Scientist: What surface does our nanobody cover on this DUF2489 domain-containing protein from Gammaproteobacteria?

The target is MATSKLPKEYAQVAAVAEQMLSGQIHYLDGALQLSRLRHAVGAYENDPDFFPFIGINHEIDNLPIPGGFEYADQTLRNQYESEINASVEWAKAHSLHQCQALAERFG

The starting binder is EVQLQASGGGLVQAGGSLRLSCAASGSNFMVSSMAWYRQSPGKERELVAKSDPYGTSYADSVKGRFTISNDAAKNTVDLQMNSLKPEDTAVYYCNAYATVLYPDGISKIDVWGQGTQVTVSS

Predicted structure:
Amino acid sequence: MATSKLPKEYAQVAAVAEQMLSGQIHYLDGALQLSRLRHAVGAYENDPDFFPFIGINHEIDNLPIPGGFEYADQTLRNQYESEINASVEWAKAHSLHQCQALAERFG
Amino acid sequence: EVQLQASGGGLVQAGGSLRLSCAASGSNFMVSSMAWYRQSPGKERELVAKSDPYGTSYADSVKGRFTISNDAAKNTVDLQMNSLKPEDTAVYYCNAYATVLYPDGISKIDVWGQGTQVTVSS
């Protein structure tokens, strides 16, 4: 029997989640990546471990940063630091357990 | 289903203080923002204060007197109302914008509380 899973995508989910937990990547950058990676690992839209990252993705679009958070350079991110930090604290309050679960589930 | 339960209203003399509280409850939901609105008889419902994931905002008429505070982990929002004036008399409604996980998908909804009366006597 051949393994038909996509182990690179599984490893990528685990790596992103671990880097979010350790602070090696910005938490909101990681949340965007996890929200998008769910399709690559076959997780359904209602997957409870990915669910909060979908909600976080929506709220990242609402940050008052010209051009959006994802494409903002470090100068812009420094300019809006207080809004971004508040959004990170909010995001962690709703998703930290699921971030840990994704690291374990796909690691 | 997500439900909001508000409390803390009542009758107070001008210059007094009240604290309103609102809690969201239900299963498989995530609250993004919470807000307080108010409505006096014969007037449109107006935003009083809002707590977004990235910050807070206030109606001009309450700035400096009211403070909104959000506890994201508990899905609660409070409104501390100081230096109350008779024109603050209204029914106060809490509001939440939430993402809800259903067995067949995800929906985004606006949820409203039933309202709590605040009456400020002169």

Colleague: A mostly helical face, including target F51, H58, E59 and W90, plus neighbouring loops. All structures and binding changes here are computed predictions, not observations. Numbering is sequential along each chain, without an antibody scheme. Each design modifies the template, the best binder so far.

Scientist: In binder CDR3, L101 rests against target N46 and F51, and I106 against F51 and I54. What about L101Y with I106Y?

Colleague: The model makes binding far less likely and finds no reliable pose. Two tyrosines may crowd target F51.

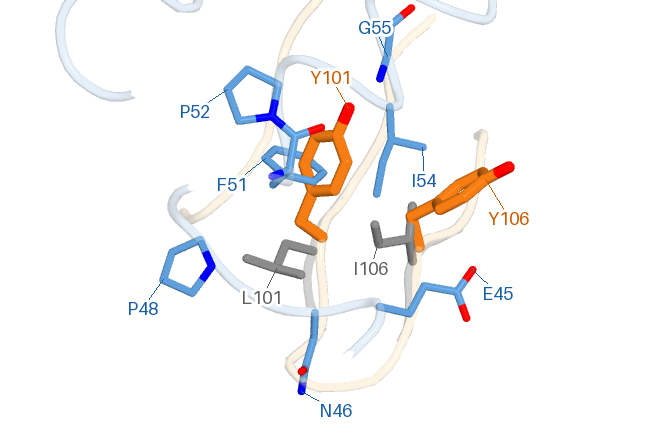
L101Y and I106Y overlaid on the earlier pose near target F51, with old side chains gray, new ones orange and target residues blue. Throughout, dashed lines are the polar contacts of just the one model drawn; the text goes by what most predictions agree on, which may be fewer bonds.

Scientist: In CDR2, P53 touches target E59 and W90, with a backbone hydrogen bond to S87; Y54 covers target N62, L63, P64 and E83. And P53M with Y54F?

Colleague: Predicted binding is about as likely, so the template stays. M53 trades target E59 for N62, while F54 retains target L63 and E83. The preserved backbone bond and ring may suffice.

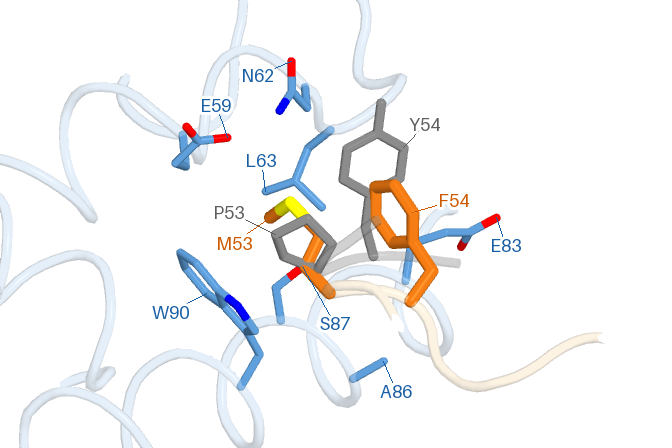
Y54F and P53M beside target L63, E83 and W90.

Scientist: Suppose that tyrosine gets Y54T, alongside G105Y, where glycine grazes target N46.

Colleague: That design is less likely to bind, by the model. Its placement is uncertain, but losing the ring plausibly costs packing.

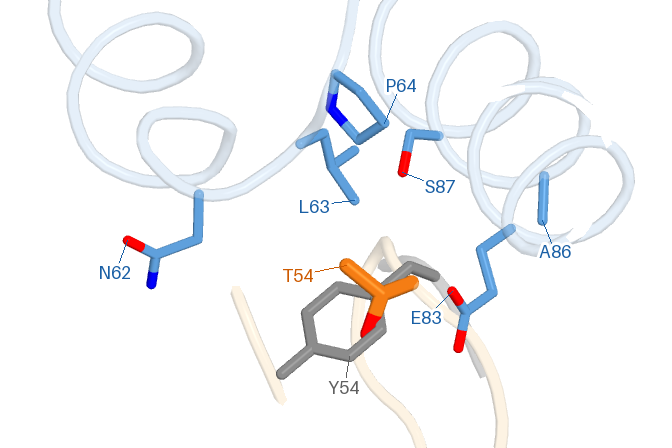
Y54T near target L63, P64 and E83.

Scientist: Binder M30 spans target F51, P52, G55, I56, W90 and H94, and P103's backbone hydrogen-bonds to target N46. What do M30L and P103Y do?

Colleague: The modelled chance of binding hardly moves, and neither is kept. L30 holds target P52, W90 and H94, perhaps enough of the patch, while Y103 makes no lasting contact.

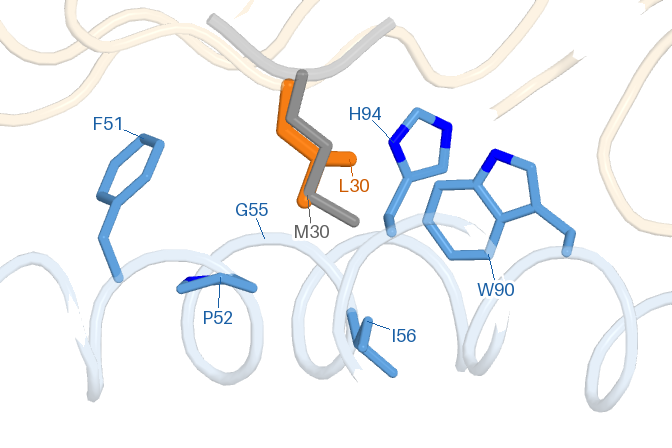
M30L among target P52, W90 and H94.

Scientist: Binder T99 and I106 both lean on target F51. How about T99I with I106N?

Colleague: Binding becomes less likely in the prediction. I99 meets target G55 and H58, while N106 only brushes target I54 and H58. A polar amide probably covers that hydrophobic patch poorly.

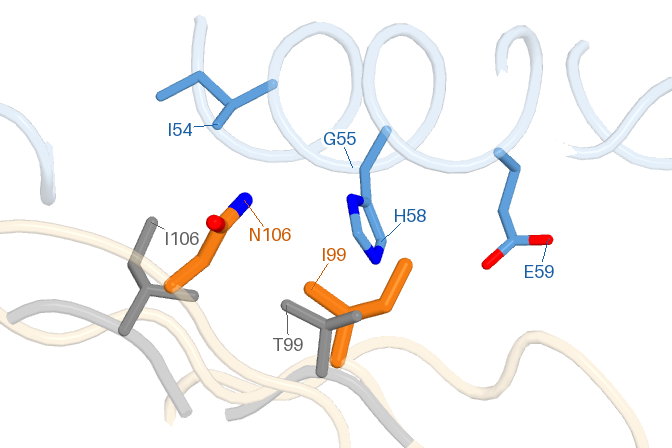
I106N and T99I near target I54 and H58, with the old binder overlaid on the new pose.

Scientist: Take P53E, at the proline against target E59 and W90, with D104L, whose aspartate skims target N46.

Colleague: By the model, it is far less likely to bind, with no dependable pose. The new glutamate may repel target E59.

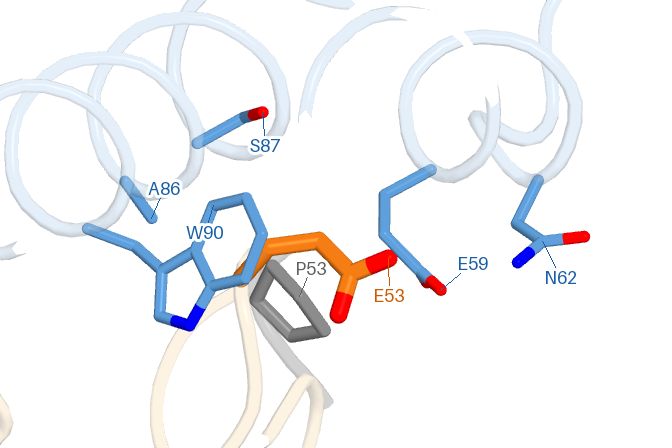
P53E beside target E59 and W90.

Scientist: What if that proline gets P53M, with T56P at a position lacking regular target contact?

Colleague: The model rates binding less likely. M53 touches target E59, S87 and W90, and P56 stays uninvolved. Since P53M was tolerated alongside Y54F, the added proline might distort CDR2.

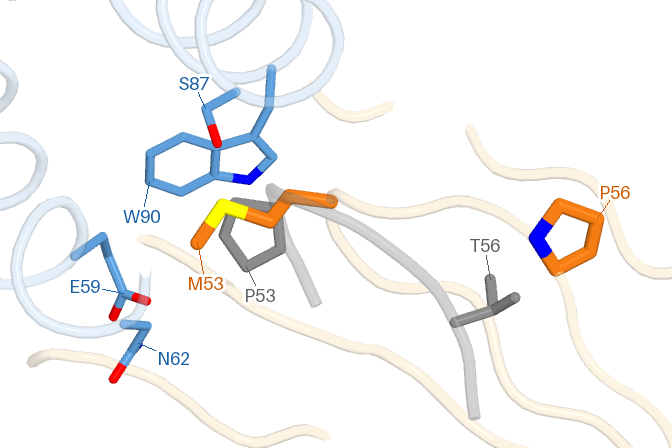
P53M and T56P with target E59, S87 and W90.

Scientist: And P53E with Y97L, where the tyrosine just reaches target H58 and E59?

Colleague: Binding is predicted to be far less likely, and no clear pose emerges. Charge repulsion again fits, though P53E is not isolated.

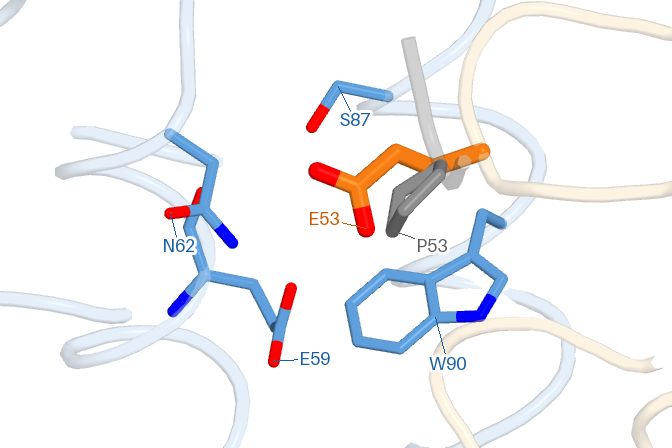
P53E near target E59, N62 and W90.

Scientist: Consider Y54F, at the ring over target L63 and P64, with L101M, at the leucine against target N46 and F51.

Colleague: This design is more likely to bind, by the model, and becomes the template. F54 keeps the tyrosine's contacts, and M101 adds target P48. Flexible methionine may fit that loop better, though either replacement could contribute.

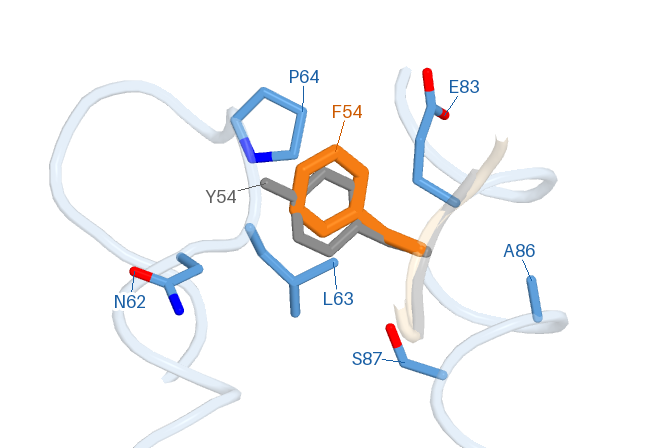
Y54F beside target N62, L63, P64 and E83.

Scientist: Binder M30 and P53 both touch target W90. What happens with M30N and P53Y?

Colleague: The computed likelihood of binding falls sharply, leaving no trustworthy pose. Asparagine may be too polar here, or tyrosine too bulky.

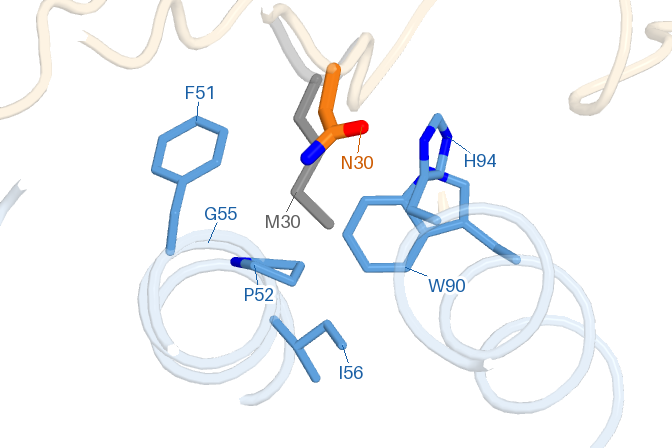
M30N overlaid on the earlier pose near target F51 and W90.

Scientist: Binder T99 sits against target F51, and G105 grazes target E45 and N46. How do T99D and G105P fare?

Colleague: They leave binding far less likely, the model says. D99 hydrogen-bonds to target H58 but approaches E59, suggesting repulsion between acids. P105 has no stable contact and may constrain the loop.

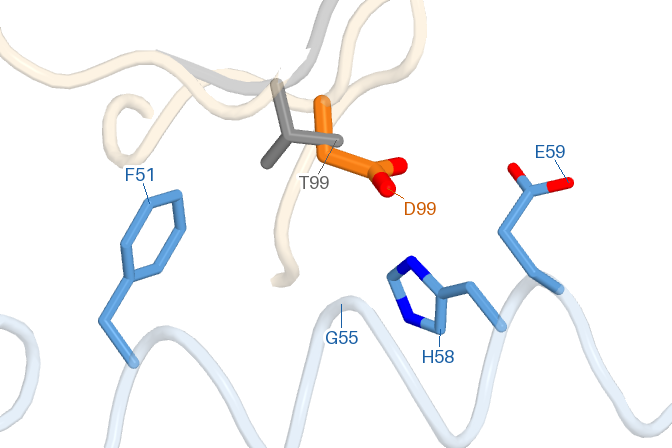
T99D beside target H58 and E59.

Scientist: What about M30L, in the patch around target W90, with F54Y, restoring the tyrosine over target P64?

Colleague: Less likely to bind, according to the model. L30 loses target G55 and I56; Y54 hydrogen-bonds to target N62's backbone but loses P64. The bond may not repay the reduced packing.

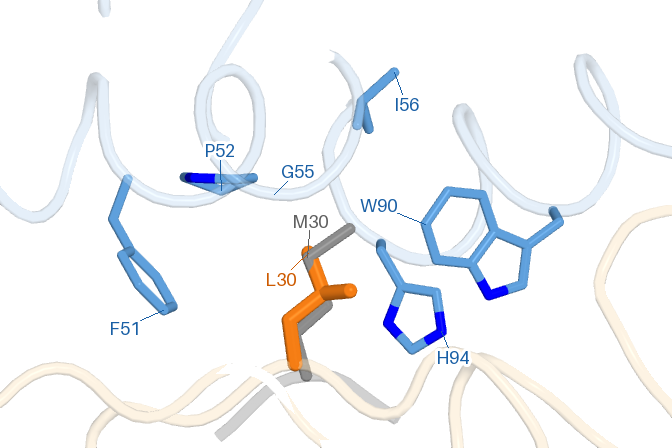
M30L near target G55, I56 and W90.

Scientist: Binder V31 hydrogen-bonds through its backbone to target W90 and H94. Suppose V31L accompanies G105N, at the glycine skimming target N46.

Colleague: Predicted binding becomes much less likely. L31 loses both bonds, N105 finds no consistent partner, and binder P103 loses its bond to target N46. Changed side chains may displace the loop backbones.

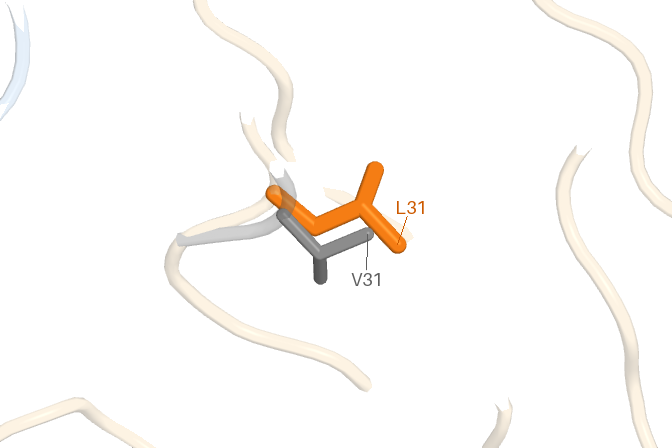
V31L, with no target residue near enough to draw.

Scientist: Binder G55 has no regular contact, while T99 touches target F51. What of G55R with T99F?

Colleague: The model finds binding more likely, and both enter the template. F99 covers target F51, G55, H58 and E59, while R55 gains no steady contact. The ring probably helps by lying over the helix where the target's glycine leaves room, but its effect is not isolated.

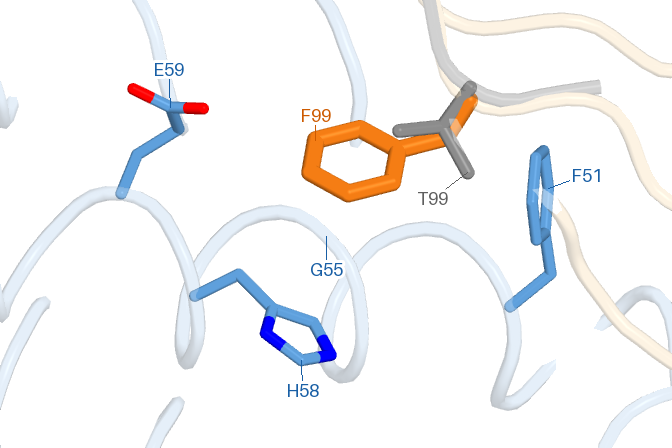
T99F with target F51, G55, H58 and E59.

Scientist: Binder N28 brushes target F51, and F54 covers target N62, L63, P64 and E83. And N28Q with F54T?

Colleague: That pair lowers the modelled likelihood of binding. Q28 remains peripheral, and T54 keeps only target E83. Threonine seems too small for this patch.

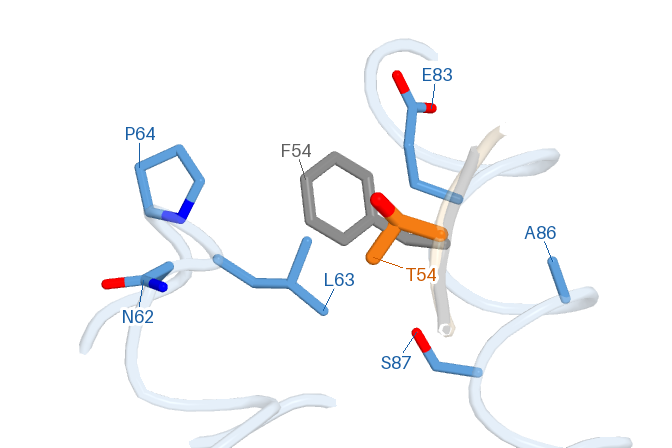
F54T near target L63, P64 and E83.

Scientist: Binder M101 lies against target N46, P48 and F51. What does M101H do alone?

Colleague: It makes binding less likely, by the model. H101 keeps those neighbours and adds a hydrogen bond to target N46's backbone, so the contacts don't explain it. Burying a polar ring may carry a cost.

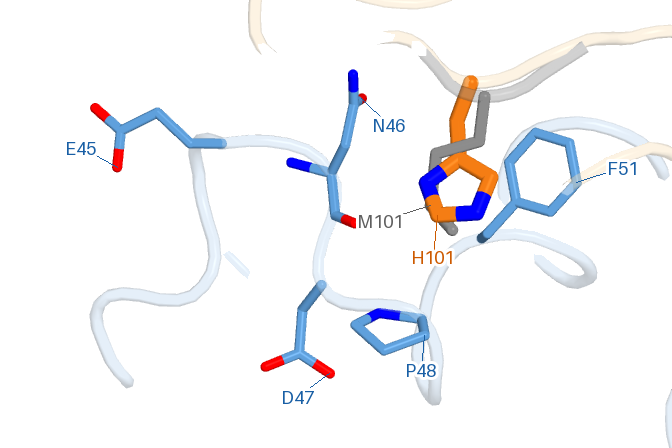
M101H beside target N46, P48 and F51.

Scientist: Binder F29 only grazes target F51, as Y102 does target N46. How about F29V with Y102N?

Colleague: Binding is about equally likely in the prediction, and the template stands. Both new residues stay marginal, which probably explains the tolerance.

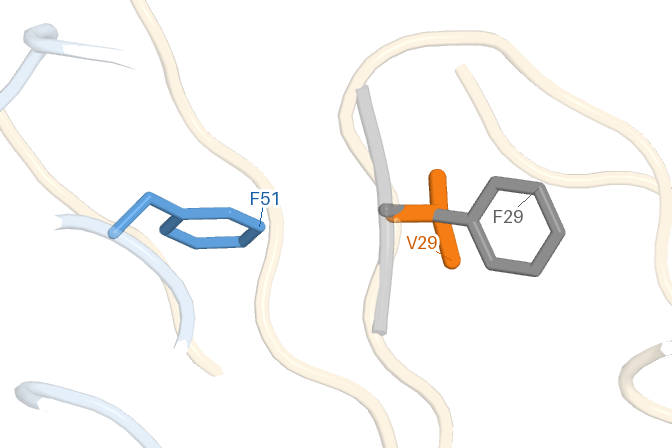
F29V near target F51.

Scientist: And F99Y, at the ring covering target F51, G55, H58 and E59?

Colleague: By the model, this design is more likely to bind, so it becomes the template. Y99 preserves the packing and hydrogen-bonds to target E59. Its hydroxyl, the only change, likely supplies a donor for that carboxylate.

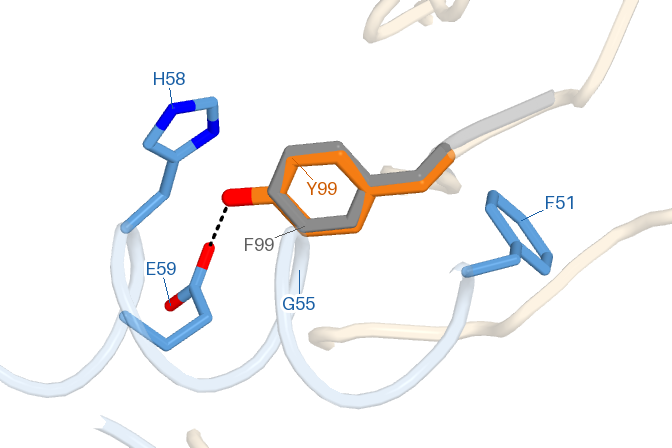
F99Y beside target F51, H58 and E59.

Scientist: Which design is best overall?

Colleague: The one carrying Y54F, G55R, T99Y and L101M: EVQLQASGGGLVQAGGSLRLSCAASGSNFMVSSMAWYRQSPGKERELVAKSDPFRTSYADSVKGRFTISNDAAKNTVDLQMNSLKPEDTAVYYCNAYAYVMYPDGISKIDVWGQGTQVTVSS

The model rates it far more likely to bind than the start, with a confident interface.

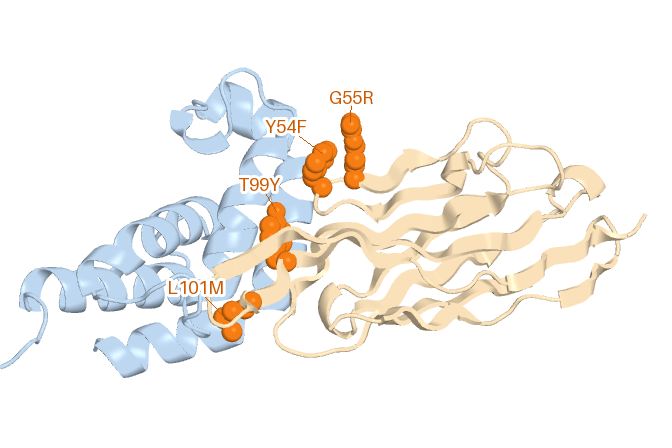
The whole final complex, with the target pale blue, the binder pale orange and side chains differing from the start as orange spheres.

Scientist: So what does this target want from a binder?

Colleague: The predictions favor broad packing with well-placed hydrogen bonds. The clearest preferences, from single replacements, are tyrosine over phenylalanine at binder 99, reaching target E59, and methionine over histidine at binder 101, against target P48 and F51.

Paired replacements suggest an aromatic ring at binder 54, probably phenylalanine, methionine or perhaps leucine at 30, and isoleucine at 106. They also favor retaining binder V31 and P53, whose backbones hydrogen-bond to the helix bearing target S87 and W90.

With the same caution about pairs, the predictions argue against acids at binder 53 or 99 near target E59, small polar residues at binder 30, 54 or 106, and tyrosines together at 101 and 106.